Researcher: The target is a DUF5105 domain-containing protein from Lysinibacillus.

Target sequence: MKKLFYIGAMSALLLAACGEDEAKPKEEKPVVAQVKETEEKKEPATVTIEQYESNFVDAFNIVKGDSNIALGKMEKLDNGRYSLILNSDIMLFADVNKKGEVTTVNLAAMSSAVDNYNVLLKSAFQALIKSVDESITDTQQLVIFDKLGITGDEKMLDHTDTYKFNDILFAYRAKNEEGTLTFQAKLN

Starting minibinder: MKIRSYKEAFEVAKSLVPKLKKGELSLEEMREFFDAIVTIFTELVSGLEESAKEAEKDYEELAKLLKQ

Folding the sequences together gives this model.
Amino acid sequence: MKKLFYIGAMSALLLAACGEDEAKPKEEKPVVAQVKETEEKKEPATVTIEQYESNFVDAFNIVKGDSNIALGKMEKLDNGRYSLILNSDIMLFADVNKKGEVTTVNLAAMSSAVDNYNVLLKSAFQALIKSVDESITDTQQLVIFDKLGITGDEKMLDHTDTYKFNDILFAYRAKNEEGTLTFQAKLN
Amino acid sequence: MKIRSYKEAFEVAKSLVPKLKKGELSLEEMREFFDAIVTIFTELVSGLEESAKEAEKDYEELAKLLKQ
């Protein structure tokens, strides 16, 4: 893998915080007469597990760039949860309701993956966000990371926070003494 | 391997820690461990005060076992 994967989102978290684009993480302040109240993303769209898997794979293939990482298929576990193994230290899990629609997605990893699988881990974070709401822009993604405290490798290893955006509850936990990290998006 | 409840998740995670510390978990056992961690974290985020307190205690116990 000689080509440096452009982890724009995680590295760009820092760069976008420098204000390269006009996007201000603030969504339009719904002040008064929000004219073009364009469609407000109040409720996250419900997606089937099959559509979710497709969304995640598509997002991941974009963010991973030229890295030679191929994803397998999601597998249904005995408890009804679906899992996708990225490698032995990083895995994705999706919960579904009775209709087979995704309600919660979790990425779980060993904390050492921040060092040992940095590019893969950051690509998975980005793909997770895009897969639950494709309307989330790169700038909004950086705001989500900033609000969760995921702004640098050191902060990824000792932080716990939540942040709600577009009616999606994002949650992150990584504490040094626990040895694991989890990144969650709850849609319902 | 079926993790149906929060309590089962904690017991599964705890049972896997000795092999995890030795680097001896198979891929399927790693998946089982992460499935348990995800179950515990989901309980923590659920917002019910008593459930959150239990999840924090279980996180602390797992961390303690990992340090031994």

Modeller: All structures and binding outcomes here are computed predictions, not laboratory measurements.

Researcher: Does Y59F give the target a stronger partner than the starting design?

Modeller: Yes, a stronger partner is predicted. Tyr59, on the binder's third helix, lies against the target's Arg173 and Glu178, and phenylalanine keeps both contacts. Only the hydroxyl is removed, so perhaps a polar group is costly to shelter here, though the contacts don't establish that. Y59F is carried forward into the baseline, the best design so far.

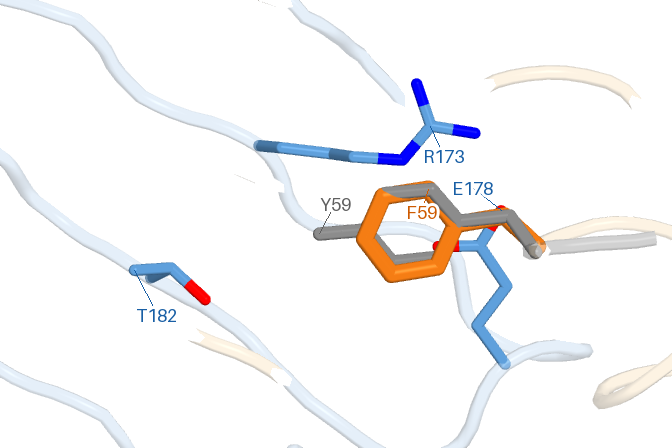
Y59F, with the old side chain in gray, the new one in orange, and target residues Arg173, Glu178 and Thr182 in blue. In every panel, a dashed line is a polar contact in that particular model; the text counts only contacts that most of the models share.

Researcher: Tell me if F41D compromises binding.

Modeller: Yes, predicted binding is severely compromised. Phe41, on the binder's second helix, covers a patch of target strands formed by Ala171, Tyr172, Arg173, Thr182 and Gln184. Aspartate hydrogen-bonds to the target's Asn106, Thr182 and Gln184, but stays packed only against Thr182. Those bonds probably cannot repay the loss of the ring and the cost of drawing a charge out of water. Phe41 stays.

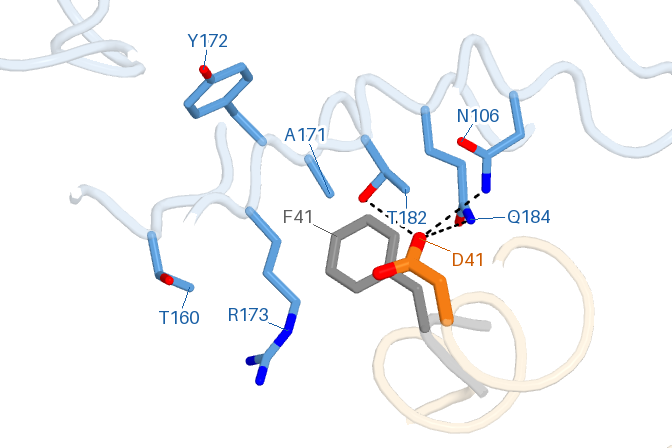
F41D among target residues including Asn106, Ala171, Arg173, Thr182 and Gln184.

Researcher: Indicate whether F59L raises, lowers or preserves binding.

Modeller: It preserves predicted binding. Leucine still meets the target's Arg173, but neither it nor the binder's Leu66 reaches target Glu178, which Phe59 and Leu66 both touch in the baseline. This suggests that a moderately sized nonpolar side chain is enough, with or without a ring. With no gain, the baseline keeps Phe59.

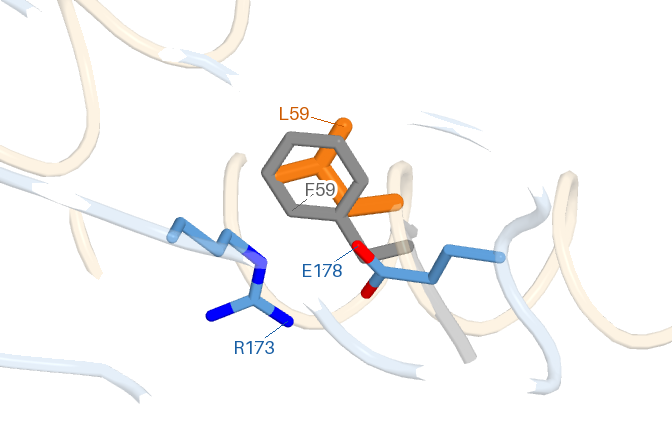
F59L beside the target's Arg173 and Glu178.

Researcher: What's the likely effect of F41R?

Modeller: A large loss in binding is expected. The arginine forms a salt bridge with the target's Glu178 and hydrogen-bonds to Thr180, Thr182 and the backbone of Arg173. However, it gives up the ring's contacts with Ala171, Tyr172 and Gln184, and brings its positive charge close to that of Arg173. The binder's Phe59 also loses Arg173, and its Leu66 loses Glu178. Repulsion and disrupted packing plausibly outweigh the new bonds, and the mutant is dropped.

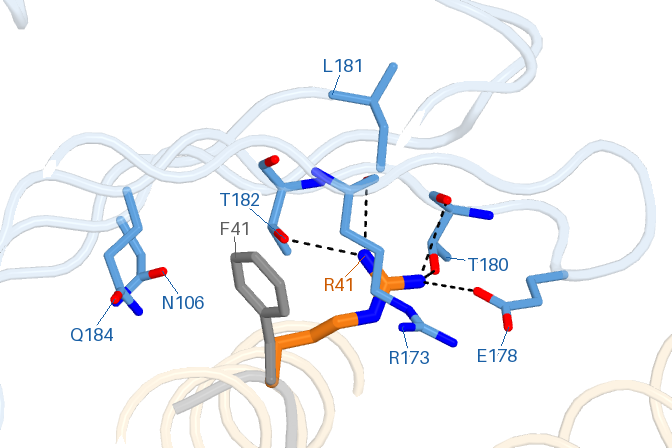
F41R with target residues including Arg173, Glu178, Thr180 and Thr182.

Researcher: Say I3P goes into the binder. Gain, loss or no real change?

Modeller: No real change in computed binding. Ile3 sits in a loop near the binder's amino terminus and has no consistent target contact in this baseline. Proline only grazes the target's Asn79. The position seems too peripheral for this replacement to matter, and Ile3 remains.

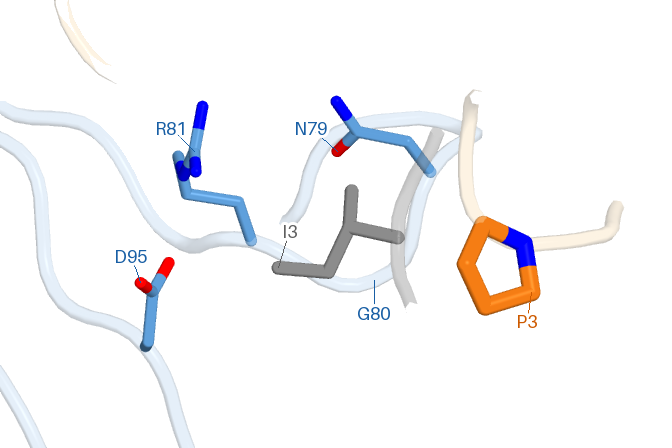
I3P near the target's Asn79, Gly80, Arg81 and Asp95.

Researcher: Could you check whether F41N makes a stronger partner than the baseline?

Modeller: It makes a weaker one, by prediction. Asparagine touches and hydrogen-bonds to the target's Thr182, but leaves the rest of the ring's patch uncovered. The loss is milder than with aspartate or arginine, which suggests that lost packing hurts and that a charge adds to the damage. The baseline is unchanged.

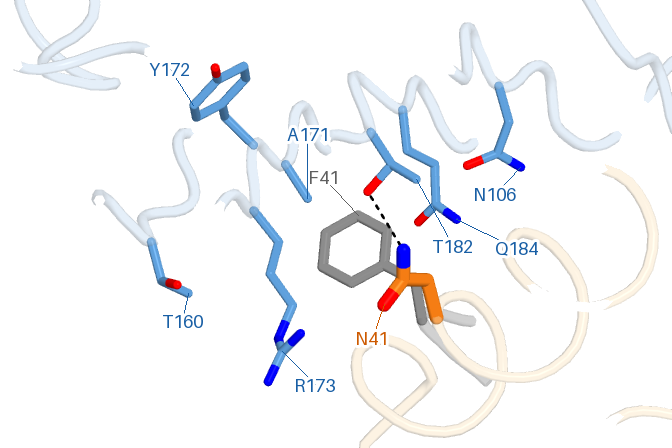
F41N with target residues including Ala171, Tyr172, Arg173, Thr182 and Gln184.

Researcher: Does L44D compromise binding?

Modeller: Yes, modelled binding is compromised. Leu44, on the binder's second helix, rests against the target's Arg173, and aspartate trades that contact for a salt bridge. Arginine offers a hydrocarbon stem and a flat face as well as a charge. Covering those may be worth more here than an ion pair that competes with water. Leu44 is retained.

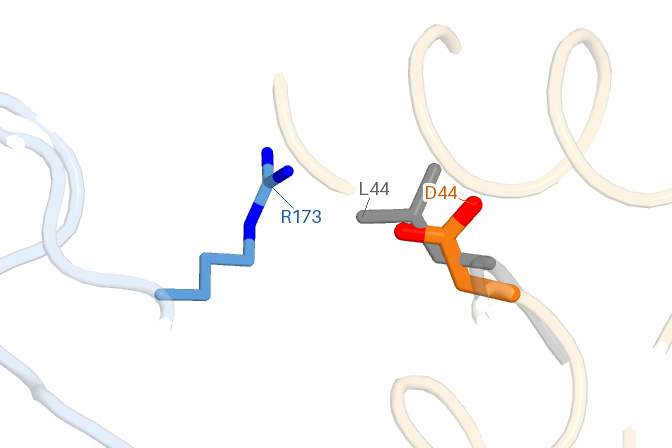
L44D next to the target's Arg173.

Researcher: Does D35K raise, lower or preserve binding?

Modeller: It lowers predicted binding sharply. Asp35, on the binder's second helix, makes a salt bridge and a backbone hydrogen bond with the target's Arg81, hydrogen-bonds to Asn79, and lies against Leu77 and Phe93. The mutant cannot be placed reliably on the target, so its contacts are unknown. A reasonable inference is that reversing the charge turns attraction to Arg81 into repulsion. Asp35 stays.

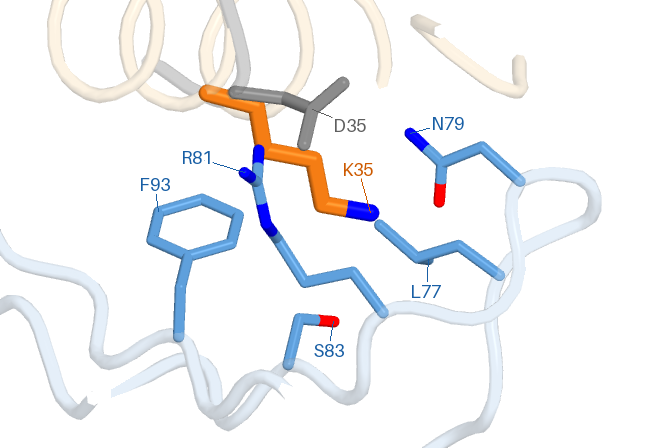
D35K overlaid on the baseline's pose, with target residues Leu77, Asn79, Arg81, Ser83 and Phe93.

Researcher: What is F34K likely to do?

Modeller: A large loss in binding is predicted. Phe34, on the binder's second helix, sits on a mostly nonpolar target surface made of Met91, Phe93, Ala108, Ala109 and Met110, along with Asp89. No dependable bound arrangement emerges for the lysine mutant. Presumably this surface is a poor place to bury a charge, and the replacement is not kept.

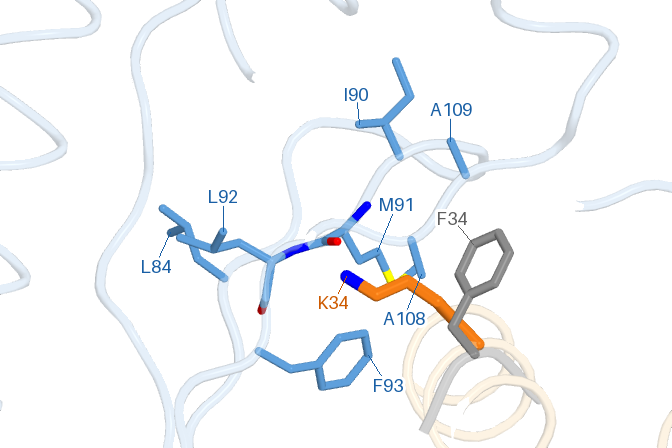
F34K overlaid on the baseline's pose, with target residues including Met91, Phe93, Ala108 and Ala109.

Researcher: Suppose the binder carries F41W. Gain, loss or no real change?

Modeller: A loss in computed binding. Tryptophan keeps contact with the target's Ala171, Tyr172, Arg173 and Thr182, and adds a hydrogen bond to Thr182, but it loses Gln184. Being aromatic is apparently not enough, and the larger ring system may fit this patch less well. The baseline keeps Phe41.

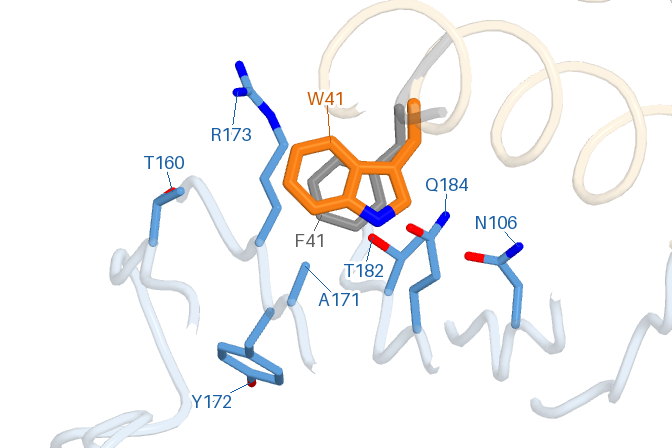
F41W among target residues including Ala171, Tyr172, Arg173, Thr182 and Gln184.

Researcher: Would A63S give the target a stronger partner than the baseline?

Modeller: No, a weaker one is predicted. Ala63, on the binder's third helix, tucks against Glu177 and Glu178 in a helical stretch of the target. Serine touches the same residues, so the contacts don't explain the loss. Its hydroxyl may lack a partner, and serine generally favors helices less than alanine does. Ala63 remains.

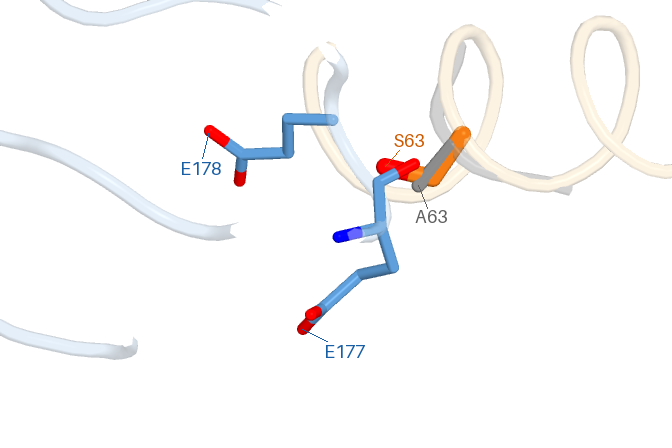
A63S beside the target's Glu177 and Glu178.

Researcher: Tell me whether F59W compromises binding.

Modeller: Yes, binding is expected to suffer. Tryptophan retains the target's Arg173 but loses Glu178, as does the binder's Leu66. Leucine at position 59 gives up the same contacts without penalty, so their loss alone cannot be the reason. Tryptophan's bulk is a likelier cause. Phe59 stays.

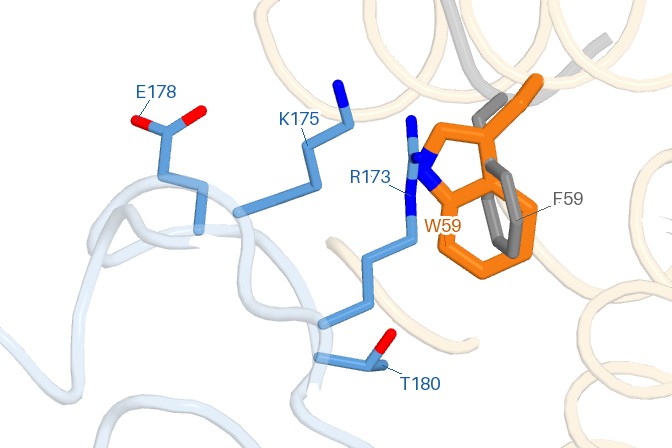
F59W with the target's Arg173, Lys175, Glu178 and Thr180.

Researcher: Indicate whether E56Y raises, lowers or preserves binding.

Modeller: It lowers modelled binding. Glu56, on the binder's third helix, forms a salt bridge with the target's Arg173, whereas tyrosine finds no lasting contact. That bridge appears useful, although one from binder position 44 does not make up for losing leucine. An ion pair's value seems to depend on its placement and on what it displaces. Glu56 is retained.

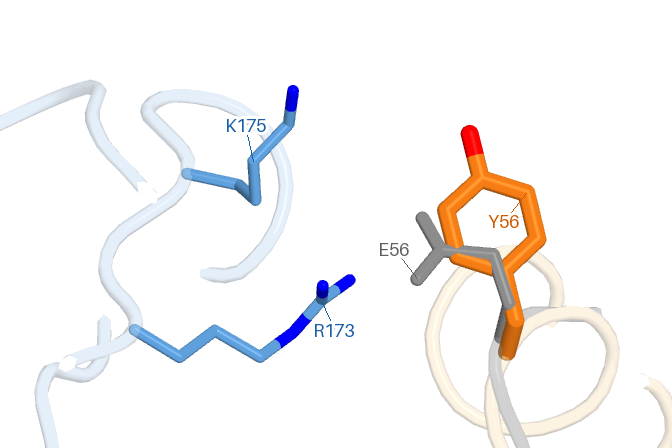
E56Y near the target's Arg173 and Lys175.

Researcher: What's the likely effect of F34L?

Modeller: A gain in binding is predicted. Leucine holds on to the target's Met91, Phe93, Ala108 and Ala109 while letting go of Asp89 and Met110. Nearby, the binder's Met30 now reaches target Met91, and its Ile37 reaches target Thr180. Unlike lysine, leucine keeps the site nonpolar, and being smaller than phenylalanine, it may let its neighbors settle closer. F34L joins Y59F in the baseline.

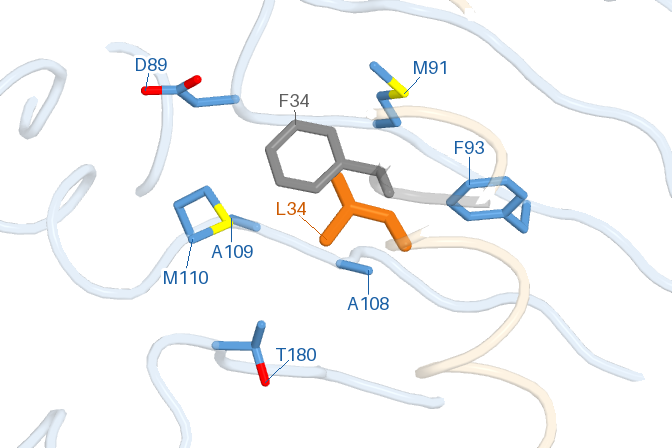
F34L with the target's Asp89, Met91, Phe93, Ala108, Ala109, Met110 and Thr180.

Researcher: Say R4T is added. Gain, loss or no real change?

Modeller: No real change in predicted binding. In the binder's amino-terminal loop, arginine and threonine alike merely brush the target's Asn79. The binder's Val45 loses contact with target Ala171, at no evident cost. Position 4 seems to contribute little, and the baseline keeps Arg4.

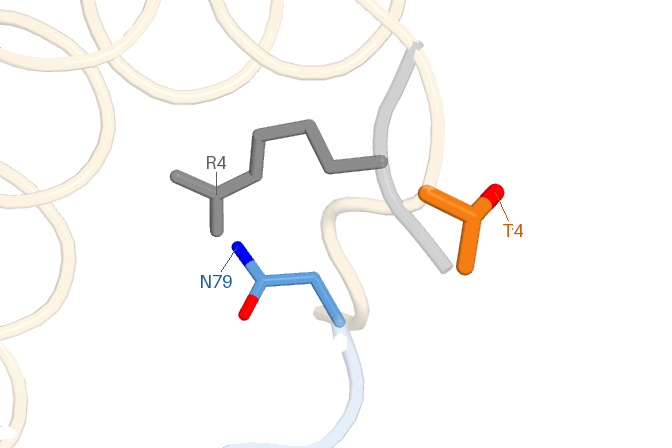
R4T beside the target's Asn79.

Researcher: Does D35E give the target a stronger partner than the baseline?

Modeller: No, an equivalent one is predicted. Glutamate keeps the salt bridge to the target's Arg81, the hydrogen bond to Asn79 and the contact with Phe93. It loses Leu77 and the backbone hydrogen bond, and now leans on Arg81, which the binder's Val38 no longer touches. Set beside the lysine mutant, this suggests that negative charge matters more here than exact length. Asp35 stays.

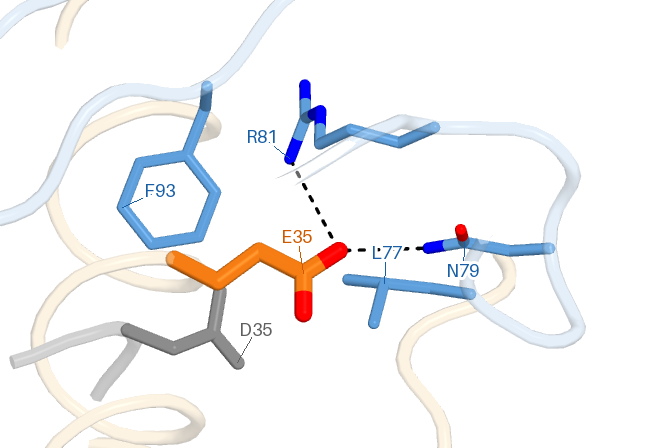
D35E with the target's Leu77, Asn79, Arg81 and Phe93.

Researcher: Which design is best overall?

Modeller: The F34L/Y59F mutant. It is predicted to bind far better than the starting design, and its interface is modelled with confidence.

Final sequence: MKIRSYKEAFEVAKSLVPKLKKGELSLEEMREFLDAIVTIFTELVSGLEESAKEAEKDFEELAKLLKQ

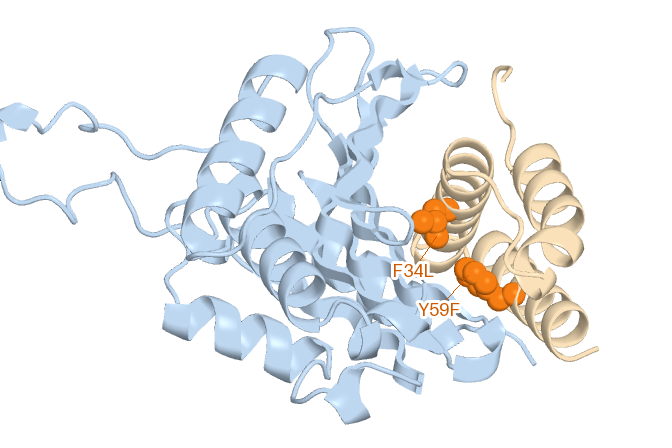
The whole final complex, with the target in pale blue, the binder in pale orange and the F34L/Y59F side chains as orange spheres.

Researcher: What does this target want from a binder?

Modeller: The predictions favor the binder's second helix lying across the target's strands, with positions 34, 35 and 41 carrying much of the interface. Position 34 suits a nonpolar side chain against target Met91 and Phe93, with leucine ahead of phenylalanine. Position 35 suits either acidic residue, facing target Arg81. Position 41 prefers phenylalanine to every alternative tried. The binder's Arg31 also makes broad contacts, including a salt bridge to target Glu75, but no mutant tests its importance.

Around the target's Arg173 and Glu178, the favored binder residues are leucine at 44, glutamate at 56, phenylalanine or leucine at 59, and alanine at 63. Loop positions 3 and 4 tolerate the replacements tried.

The predictions argue against lysine at 34 or 35, charged or polar residues at 41, tryptophan at 41 or 59, and a hydroxyl at 59 or 63. They also discourage giving up the salt bridge at 56, or trading the nonpolar packing at 41 and 44 for new hydrogen bonds and ion pairs.